Antibody replacements against a Reyranella STAS/SEC14 domain-containing protein

The target is a STAS/SEC14 domain-containing protein from Reyranella.

Target sequence: MPLGWTRSDEFGILTVVGQGDVGRRDIEDYLNATVREGTKAHAKLVDVTASNLNLDRDDLESVARTLLEYGIGGGAGPVALVVHGALNIDMAVLLKQRVGPRPFRIFTDPLDARGWLMTLVRPLPPDPTPR

Starting antibody Fv, with its heavy chain (HC) and light chain (LC) each numbered sequentially: VH: QVQLVQSGAEVKKPGSSVKVSCKASGYIFSLSSISWVRQAPGQGLEYLGYISIRFGGMNYNEKFKGRVTITADKSTSTAYMELSSLRSEDTAVYYCARGLNTRLSSNDDSVWGQGTMVTVSS VL: DVVMTQSPLSLPVTLGQPASISCRSSQSLVYNDTYATLNWFQQRPGQSPRRLIYKVSNRQSGVPDRFSGSGSGTDFTLKISRVEAEDVGVYYCMQELGGLVTFGQGTKLEIK

Modelled complex:
Amino acid sequence: MPLGWTRSDEFGILTVVGQGDVGRRDIEDYLNATVREGTKAHAKLVDVTASNLNLDRDDLESVARTLLEYGIGGGAGPVALVVHGALNIDMAVLLKQRVGPRPFRIFTDPLDARGWLMTLVRPLPPDPTPR
Amino acid sequence: QVQLVQSGAEVKKPGSSVKVSCKASGYIFSLSSISWVRQAPGQGLEYLGYISIRFGGMNYNEKFKGRVTITADKSTSTAYMELSSLRSEDTAVYYCARGLNTRLSSNDDSVWGQGTMVTVSS
Amino acid sequence: DVVMTQSPLSLPVTLGQPASISCRSSQSLVYNDTYATLNWFQQRPGQSPRRLIYKVSNRQSGVPDRFSGSGSGTDFTLKISRVEAEDVGVYYCMQELGGLVTFGQGTKLEIK
């Protein structure tokens, strides 16, 4: 799988690591998984420095709509997106413009991204009882 | 065949609540948002809000925030709109719709329910 | 709050003649310097609304080519090149800029 993720409940951070080609379906699967696994509110450290984000125009617009939908109504945690390469940076900027009011910043260094998220995180509230 | 089927007409007293259902069929319910729109007799369309089925977020028209609640049940493929503290000016046909806002939906076609008349009278 | 204002509100038209409906928004509908988020809907008597036009000028599948949309920024127009009897109904513009939608007041098209 091009995207993998690991949660840390101590600080409420979800670390997402990309490898190889990351497409529209991979991004949608990741977002759906955060809802299923109760990590939508986690801060997101998304490291795609080893990935290509070369979405075509239609896929970029589809991902942008999905990110807008994901963030509307609140409850989505902040995102630090770590990218390398001019094309990937351009993609990331276009996506950032579409994510709504949640904090979303683009970095080129994973340490800087983590440092920024640590200024924003707080202890997670207990998960609600399923029902 | 994509279809939204709404619950039947209701007559309500002022101060009560109404809950309208919208059952979806012919597509994967969780892949689209559901919006609610009303139309008072002889009047135009008025947006109430929507729910993201996939992500669980809701967004309401500020005019109705506090009185409207939009929910969904994935297991029955049904969305609901509840309006509380009813007044006579809430008398309207209430519609559910899929794919209304193309910025929030990947679907190109809007599909509307048949409408539910809610009459608020003494 | 984005206010959508339609003109005219009543539009009697002779069969076979053109019709034009204007819609003005209280603010620019251009989304991220890419496209304007303006739609047109038709509601035939006794029916639920249906979308005719999205993103200013794109016809929905199944909509006749006699319907066209144009405009930019805050001023938009729906045109029907030759009105047919089936075109009777109310036409609404709708914006979707901020994730919430706003409808215009509606324009009632009638055959005179």

All structures and outcomes here come from computation, and none has been measured in the laboratory.

Design 1. HC p.Ser105Trp, in CDR-H3, is predicted to bind far worse than the starting design, which remains the running best. The serine forms a backbone hydrogen bond with target Arg65, whereas the tryptophan variant cannot be placed reliably on the target. There is probably too little room for a bulky ring so near the target helix.

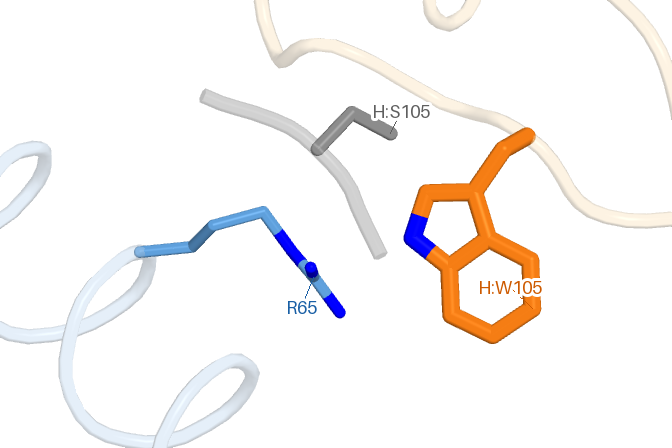
HC p.Ser105Trp is overlaid on the earlier pose beside target Arg65, with the old side chain gray, the new one orange and the target blue. The close-ups each come from a single predicted structure, whose polar contacts are dashed; only those that persist from model to model count as bonds in the text.

Design 2. HC p.Leu104Arg, in CDR-H3, is predicted to weaken binding greatly. Leucine rests against target Leu68, Glu69 and Ile72, and with arginine no convincing complex emerges. Although the glutamate might seem to invite a positive charge, its two hydrophobic neighbours appear to matter more.

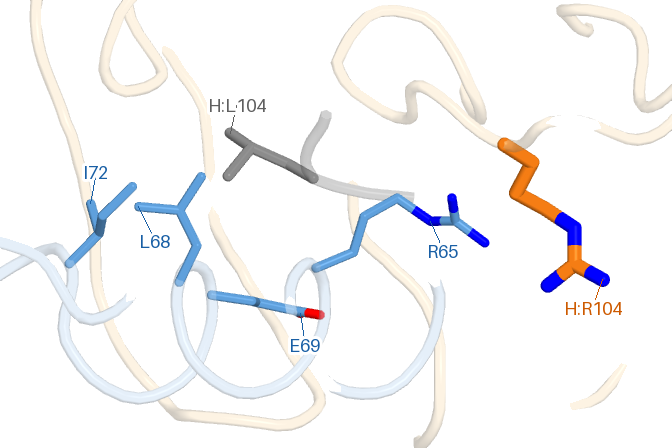
HC p.Leu104Arg is overlaid on the earlier pose with target Arg65, Leu68, Glu69 and Ile72.

Design 3. HC p.Gly57Asp, in CDR-H2, is predicted to be very damaging. Glycine only grazes target Lys40 and Ile72, yet the variant has no dependable pose. Such light contacts do not explain the loss, but the loop may need glycine's small size or backbone freedom.

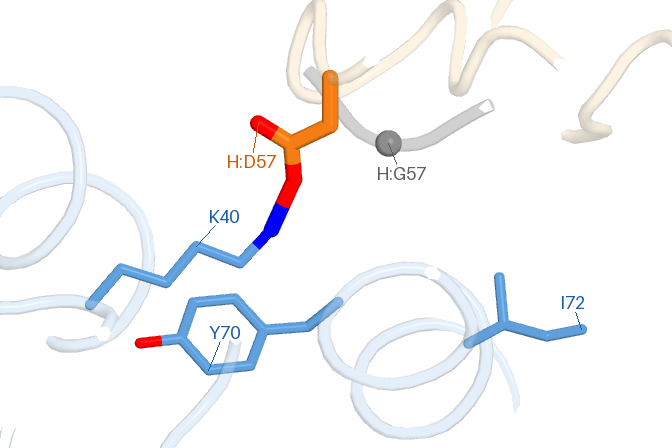
HC p.Gly57Asp is shown with target Lys40, Tyr70 and Ile72.

Design 4. With HC p.Phe55Asn, in CDR-H2, the antibody is predicted to bind much worse. Phenylalanine nestles among target Leu31, Thr66, Glu69 and Tyr70 and makes a backbone hydrogen bond with target Lys40. Asparagine leaves the binding mode uncertain, probably because a small polar amide cannot reproduce the ring's nonpolar fit.

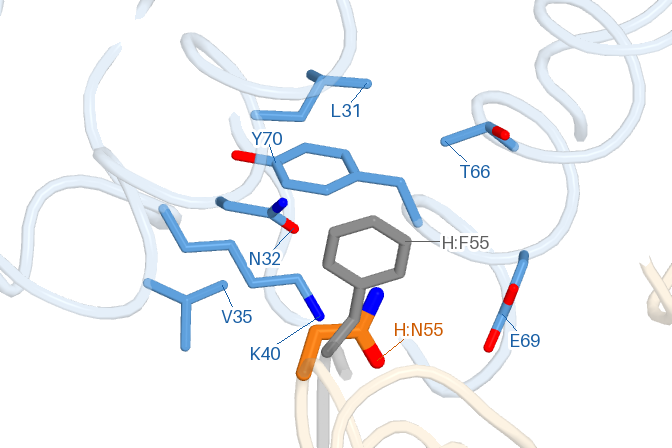
HC p.Phe55Asn is overlaid on the earlier pose among target Leu31, Lys40, Thr66, Glu69 and Tyr70.

Design 5. HC p.Arg54Met, in CDR-H2, is predicted to be very harmful. Arginine forms a salt bridge with target Glu69, and the methionine variant finds no well-defined position. Methionine is also long and flexible but is neutral, which suggests that the charged tip is what counts.

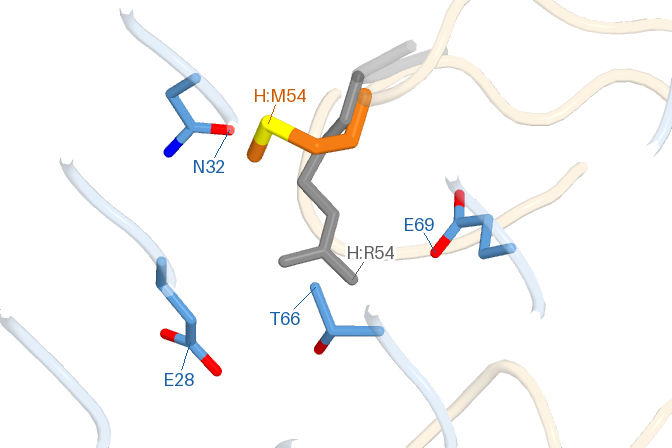
HC p.Arg54Met is overlaid on the earlier pose near target Glu28, Asn32, Thr66 and Glu69.

Design 6. HC p.Asn59Phe, in CDR-H2, is predicted to be tolerated, without a gain, and is not carried forward. Both residues just brush target Ile72. A larger hydrophobic side chain seems to add little unless it actually settles against its neighbour.

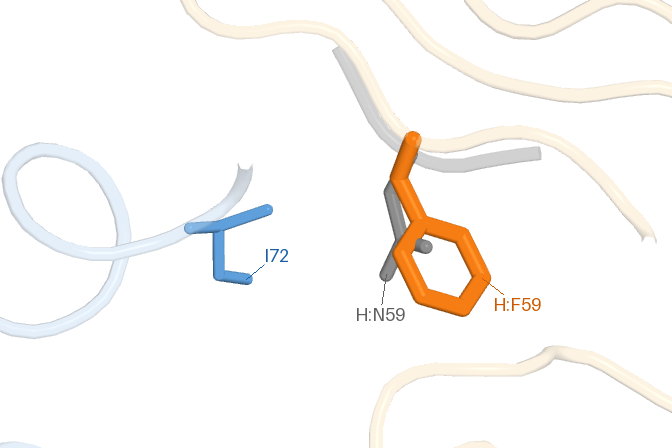
HC p.Asn59Phe is shown beside target Ile72.

Design 7. LC p.Tyr31Leu, in CDR-L1, is predicted to weaken binding sharply. Tyrosine lies against target Arg98, while leucine yields no trustworthy complex. A flat aromatic ring can pair favorably with arginine's charged group, and a branched aliphatic side chain is presumably a poor substitute.

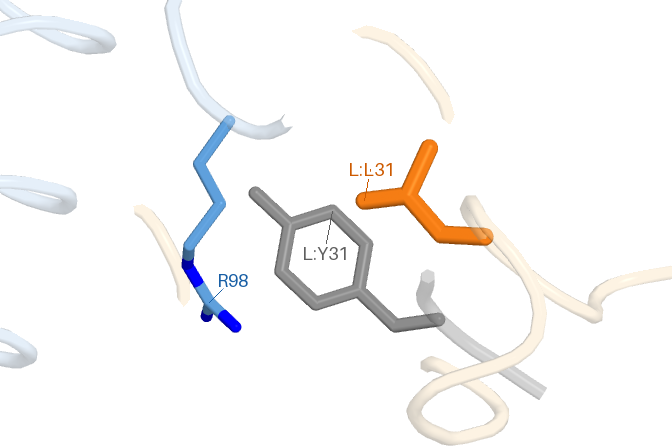
LC p.Tyr31Leu is shown beside target Arg98.

Design 8. HC p.Met58Ser, in CDR-H2, is predicted to be harmless but no better, so the running best keeps methionine. That residue skims target Gly73, and serine makes similarly faint contact with target Ile72 and Gly73. Neither side chain appears to contribute much.

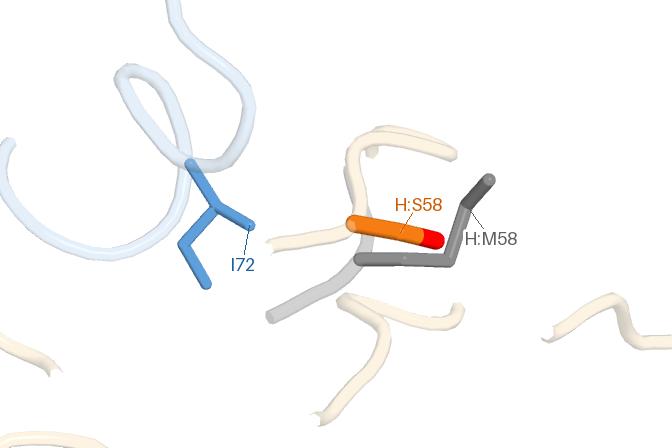
HC p.Met58Ser is shown near target Ile72.

Design 9. HC p.Ser52Gly, in CDR-H2, is predicted to be severely damaging. Serine sits against target Glu69 and hydrogen-bonds to it, and with glycine the antibody's placement becomes unreliable. A hydroxyl is a good partner for a carboxylate, so its removal is the likely cause.

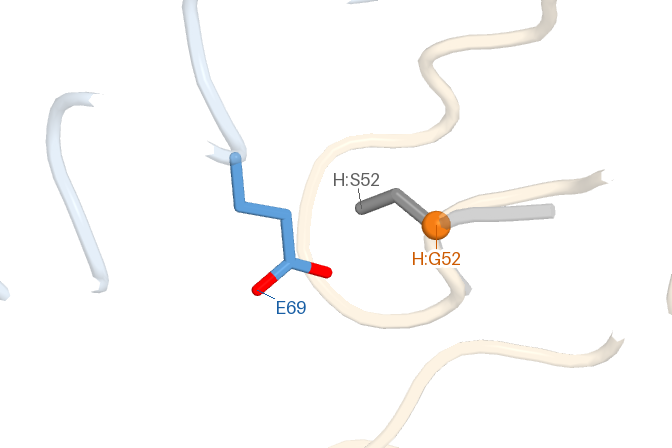
HC p.Ser52Gly is shown beside target Glu69.

Design 10. The antibody carrying HC p.Phe55Tyr, in CDR-H2, is predicted to bind far worse. Phenylalanine's fit among target Leu31, Thr66, Glu69 and Tyr70 gives way to an uncertain pose, although tyrosine adds only a hydroxyl. Together with design 4, this suggests a snug site that accepts polar groups poorly.

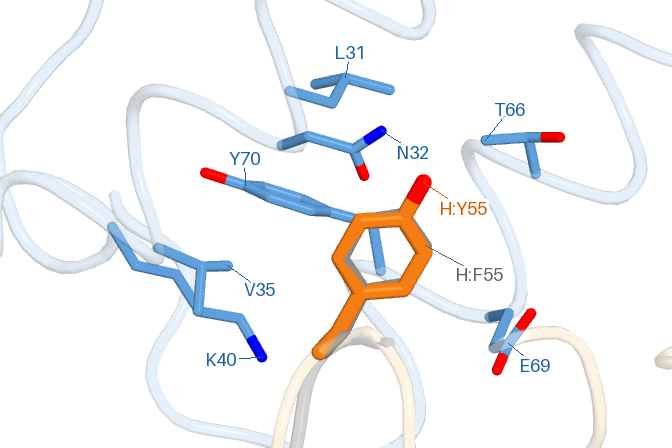
HC p.Phe55Tyr is shown among target Leu31, Asn32, Val35, Lys40, Thr66, Glu69 and Tyr70.

Design 11. LC p.Thr37Tyr, in CDR-L1, is predicted to strengthen binding and enters the running best. Neither residue holds a lasting contact with the target, so direct contacts do not explain the gain. The larger ring might help support the antibody's own binding loops.

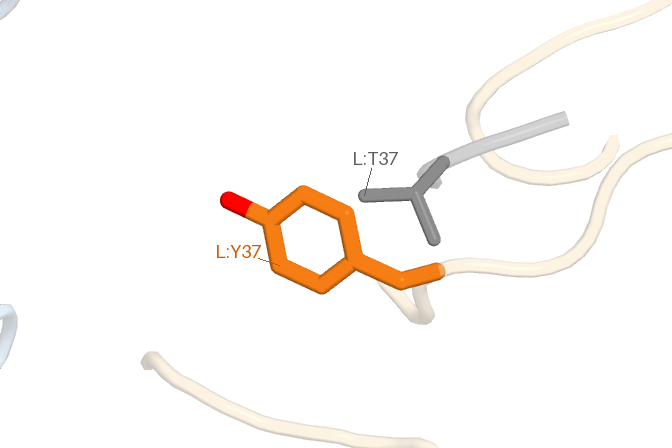
LC p.Thr37Tyr is shown with no target residue close enough to draw.

Design 12. HC p.Arg103Trp, in CDR-H3, is predicted to bind much worse than the new running best. Arginine leans on target Leu68, whereas tryptophan meets target Arg65, Glu69 and Ile72. Packing appears between HC Asn59 and target Ile72, LC Asn32 and target Arg98, and LC Tyr35 and target Glu61. However, HC Arg54 loses a hydrogen bond to target Thr66, and HC Leu104 also leaves target Leu68. The new contacts apparently cannot make up for those surrendered.

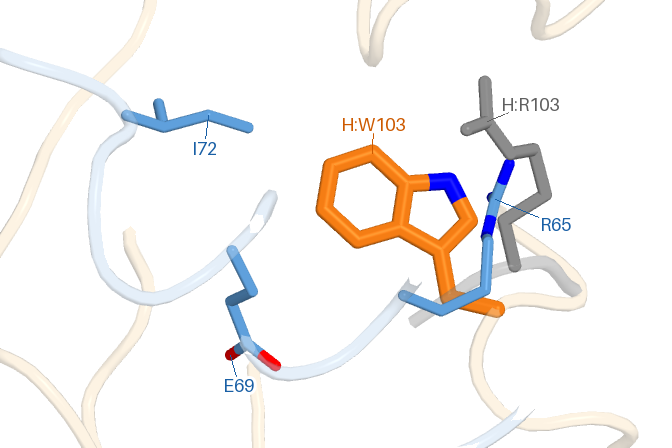
HC p.Arg103Trp is shown with target Arg65, Glu69 and Ile72, with the old binder overlaid on the new pose.

Design 13. HC p.Ser105Gly, in CDR-H3, is predicted to be advantageous and is carried forward. In the running best, serine has only glancing contact with target Arg65, while glycine makes backbone hydrogen bonds with both target Arg65 and Glu69. Removing the side chain may let the loop approach the helix more closely, consistent with tryptophan's result in design 1.

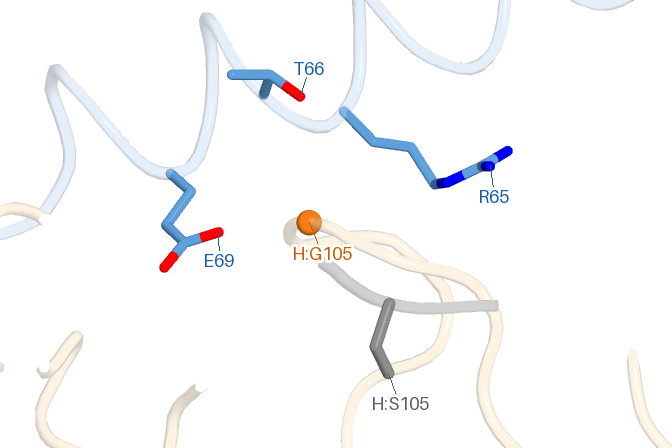
HC p.Ser105Gly is shown with target Arg65, Thr66 and Glu69, with the old binder overlaid on the new pose.

Design 14. LC p.Tyr35Trp, in CDR-L1, is predicted to leave binding about the same and is not kept. Tyrosine hydrogen-bonds to target Glu61, and tryptophan rests against that residue instead. The two interactions seem to be of similar value.

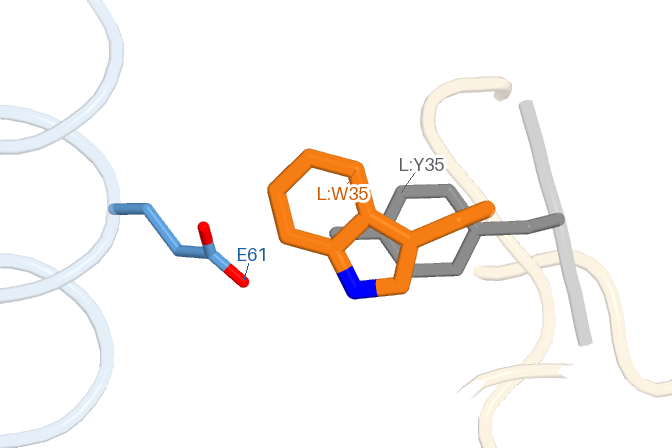
LC p.Tyr35Trp is shown beside target Glu61.

Design 15. HC p.Leu104Lys, in CDR-H3, is predicted to weaken binding. Leucine covers target Leu68 and Glu69, but lysine lies against target Asp58, near the like charge of target Arg24. HC Thr102 gains a backbone hydrogen bond with target Arg65, and LC Tyr31 gains packing with target Glu61 and Ala64. Meanwhile, packing is lost between HC Arg54 and target Glu69, and between HC Arg103 and target Leu68. As in design 2, a positive charge seems ill suited to leucine's largely hydrophobic site.

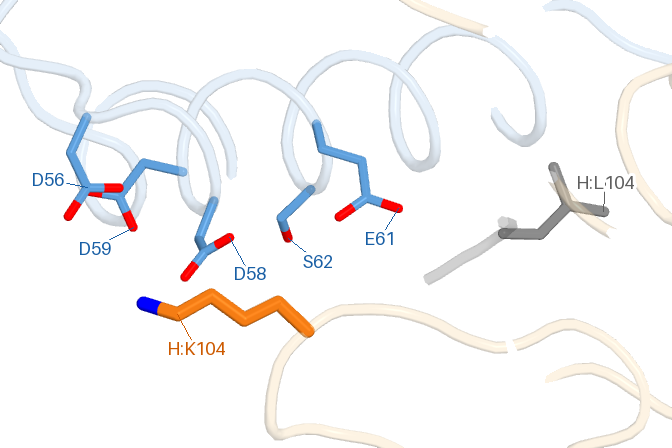
HC p.Leu104Lys is shown with target Asp56, Asp58, Asp59, Glu61 and Ser62, with the old binder overlaid on the new pose.

Design 16. HC p.Ser33Gly, in CDR-H1, is predicted to be helpful and joins the running best. Serine scarcely reaches target Glu69, glycine has no persistent target contact, and a salt bridge between LC Lys55 and target Glu61 disappears. These contact changes do not account for the improvement.

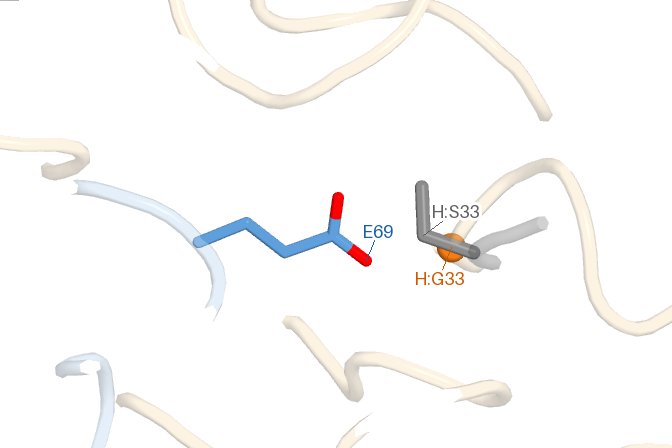
HC p.Ser33Gly is shown near target Glu69.

Design 17. HC p.Tyr50Phe, in CDR-H2, is predicted to bind about as well as the running best, so tyrosine stays. Tyrosine hydrogen-bonds to target Glu69 and lies against target Ile72, while phenylalanine simply rests on the glutamate. The hydroxyl may be dispensable because that glutamate has other polar partners.

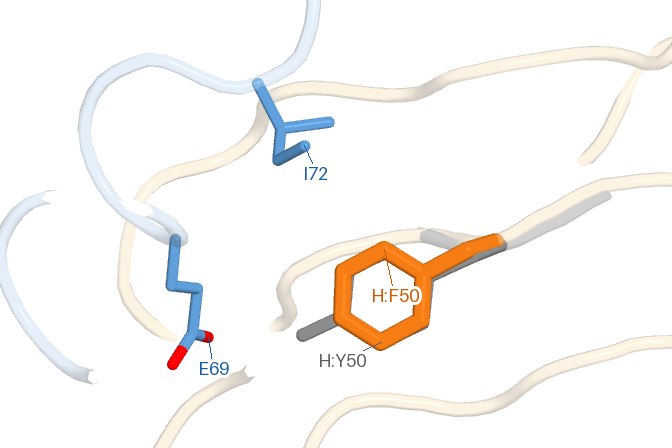
HC p.Tyr50Phe is shown with target Glu69 and Ile72.

The best overall is design 16, which combines LC p.Thr37Tyr, HC p.Ser105Gly and HC p.Ser33Gly and is predicted to bind far better than the start, with a confidently modelled interface.

Final sequence: VH: QVQLVQSGAEVKKPGSSVKVSCKASGYIFSLSGISWVRQAPGQGLEYLGYISIRFGGMNYNEKFKGRVTITADKSTSTAYMELSSLRSEDTAVYYCARGLNTRLGSNDDSVWGQGTMVTVSS VL: DVVMTQSPLSLPVTLGQPASISCRSSQSLVYNDTYAYLNWFQQRPGQSPRRLIYKVSNRQSGVPDRFSGSGSGTDFTLKISRVEAEDVGVYYCMQELGGLVTFGQGTKLEIK

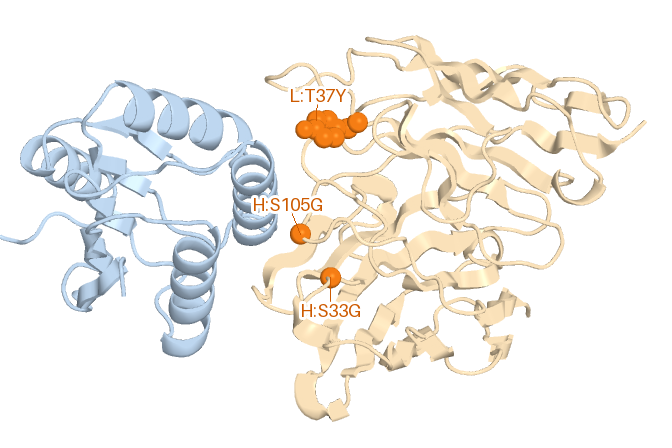
The whole final complex is shown with the target pale blue, the binder pale orange and the side chains that differ from the start as orange spheres.

The predictions favor a binder that grips the target's helical stretch from Arg65 to Tyr70 and the adjoining loop residue Ile72. Target Glu69 is central, taking a hydrogen bond from HC Ser52 and a salt bridge from HC Arg54. Around it, the preferred side chains are a nonpolar ring at HC Phe55 and an aliphatic group at HC Leu104, with HC Arg103 against target Leu68. Glycine is favored at HC position 105, where the backbone meets target Arg65, and tyrosine is preferred to leucine at LC position 31. HC Gly33, HC Gly57 and LC Tyr37 are also favored, perhaps for their effects on loop shape.

The replacements tried at HC positions 50, 58 and 59 and LC position 35 make little predicted difference. The predictions argue against removing the polar groups of HC Ser52 or Arg54, adding polarity at HC position 55, placing a positive charge at HC position 104 or aspartate at HC position 57, and putting tryptophan at HC position 103 or 105.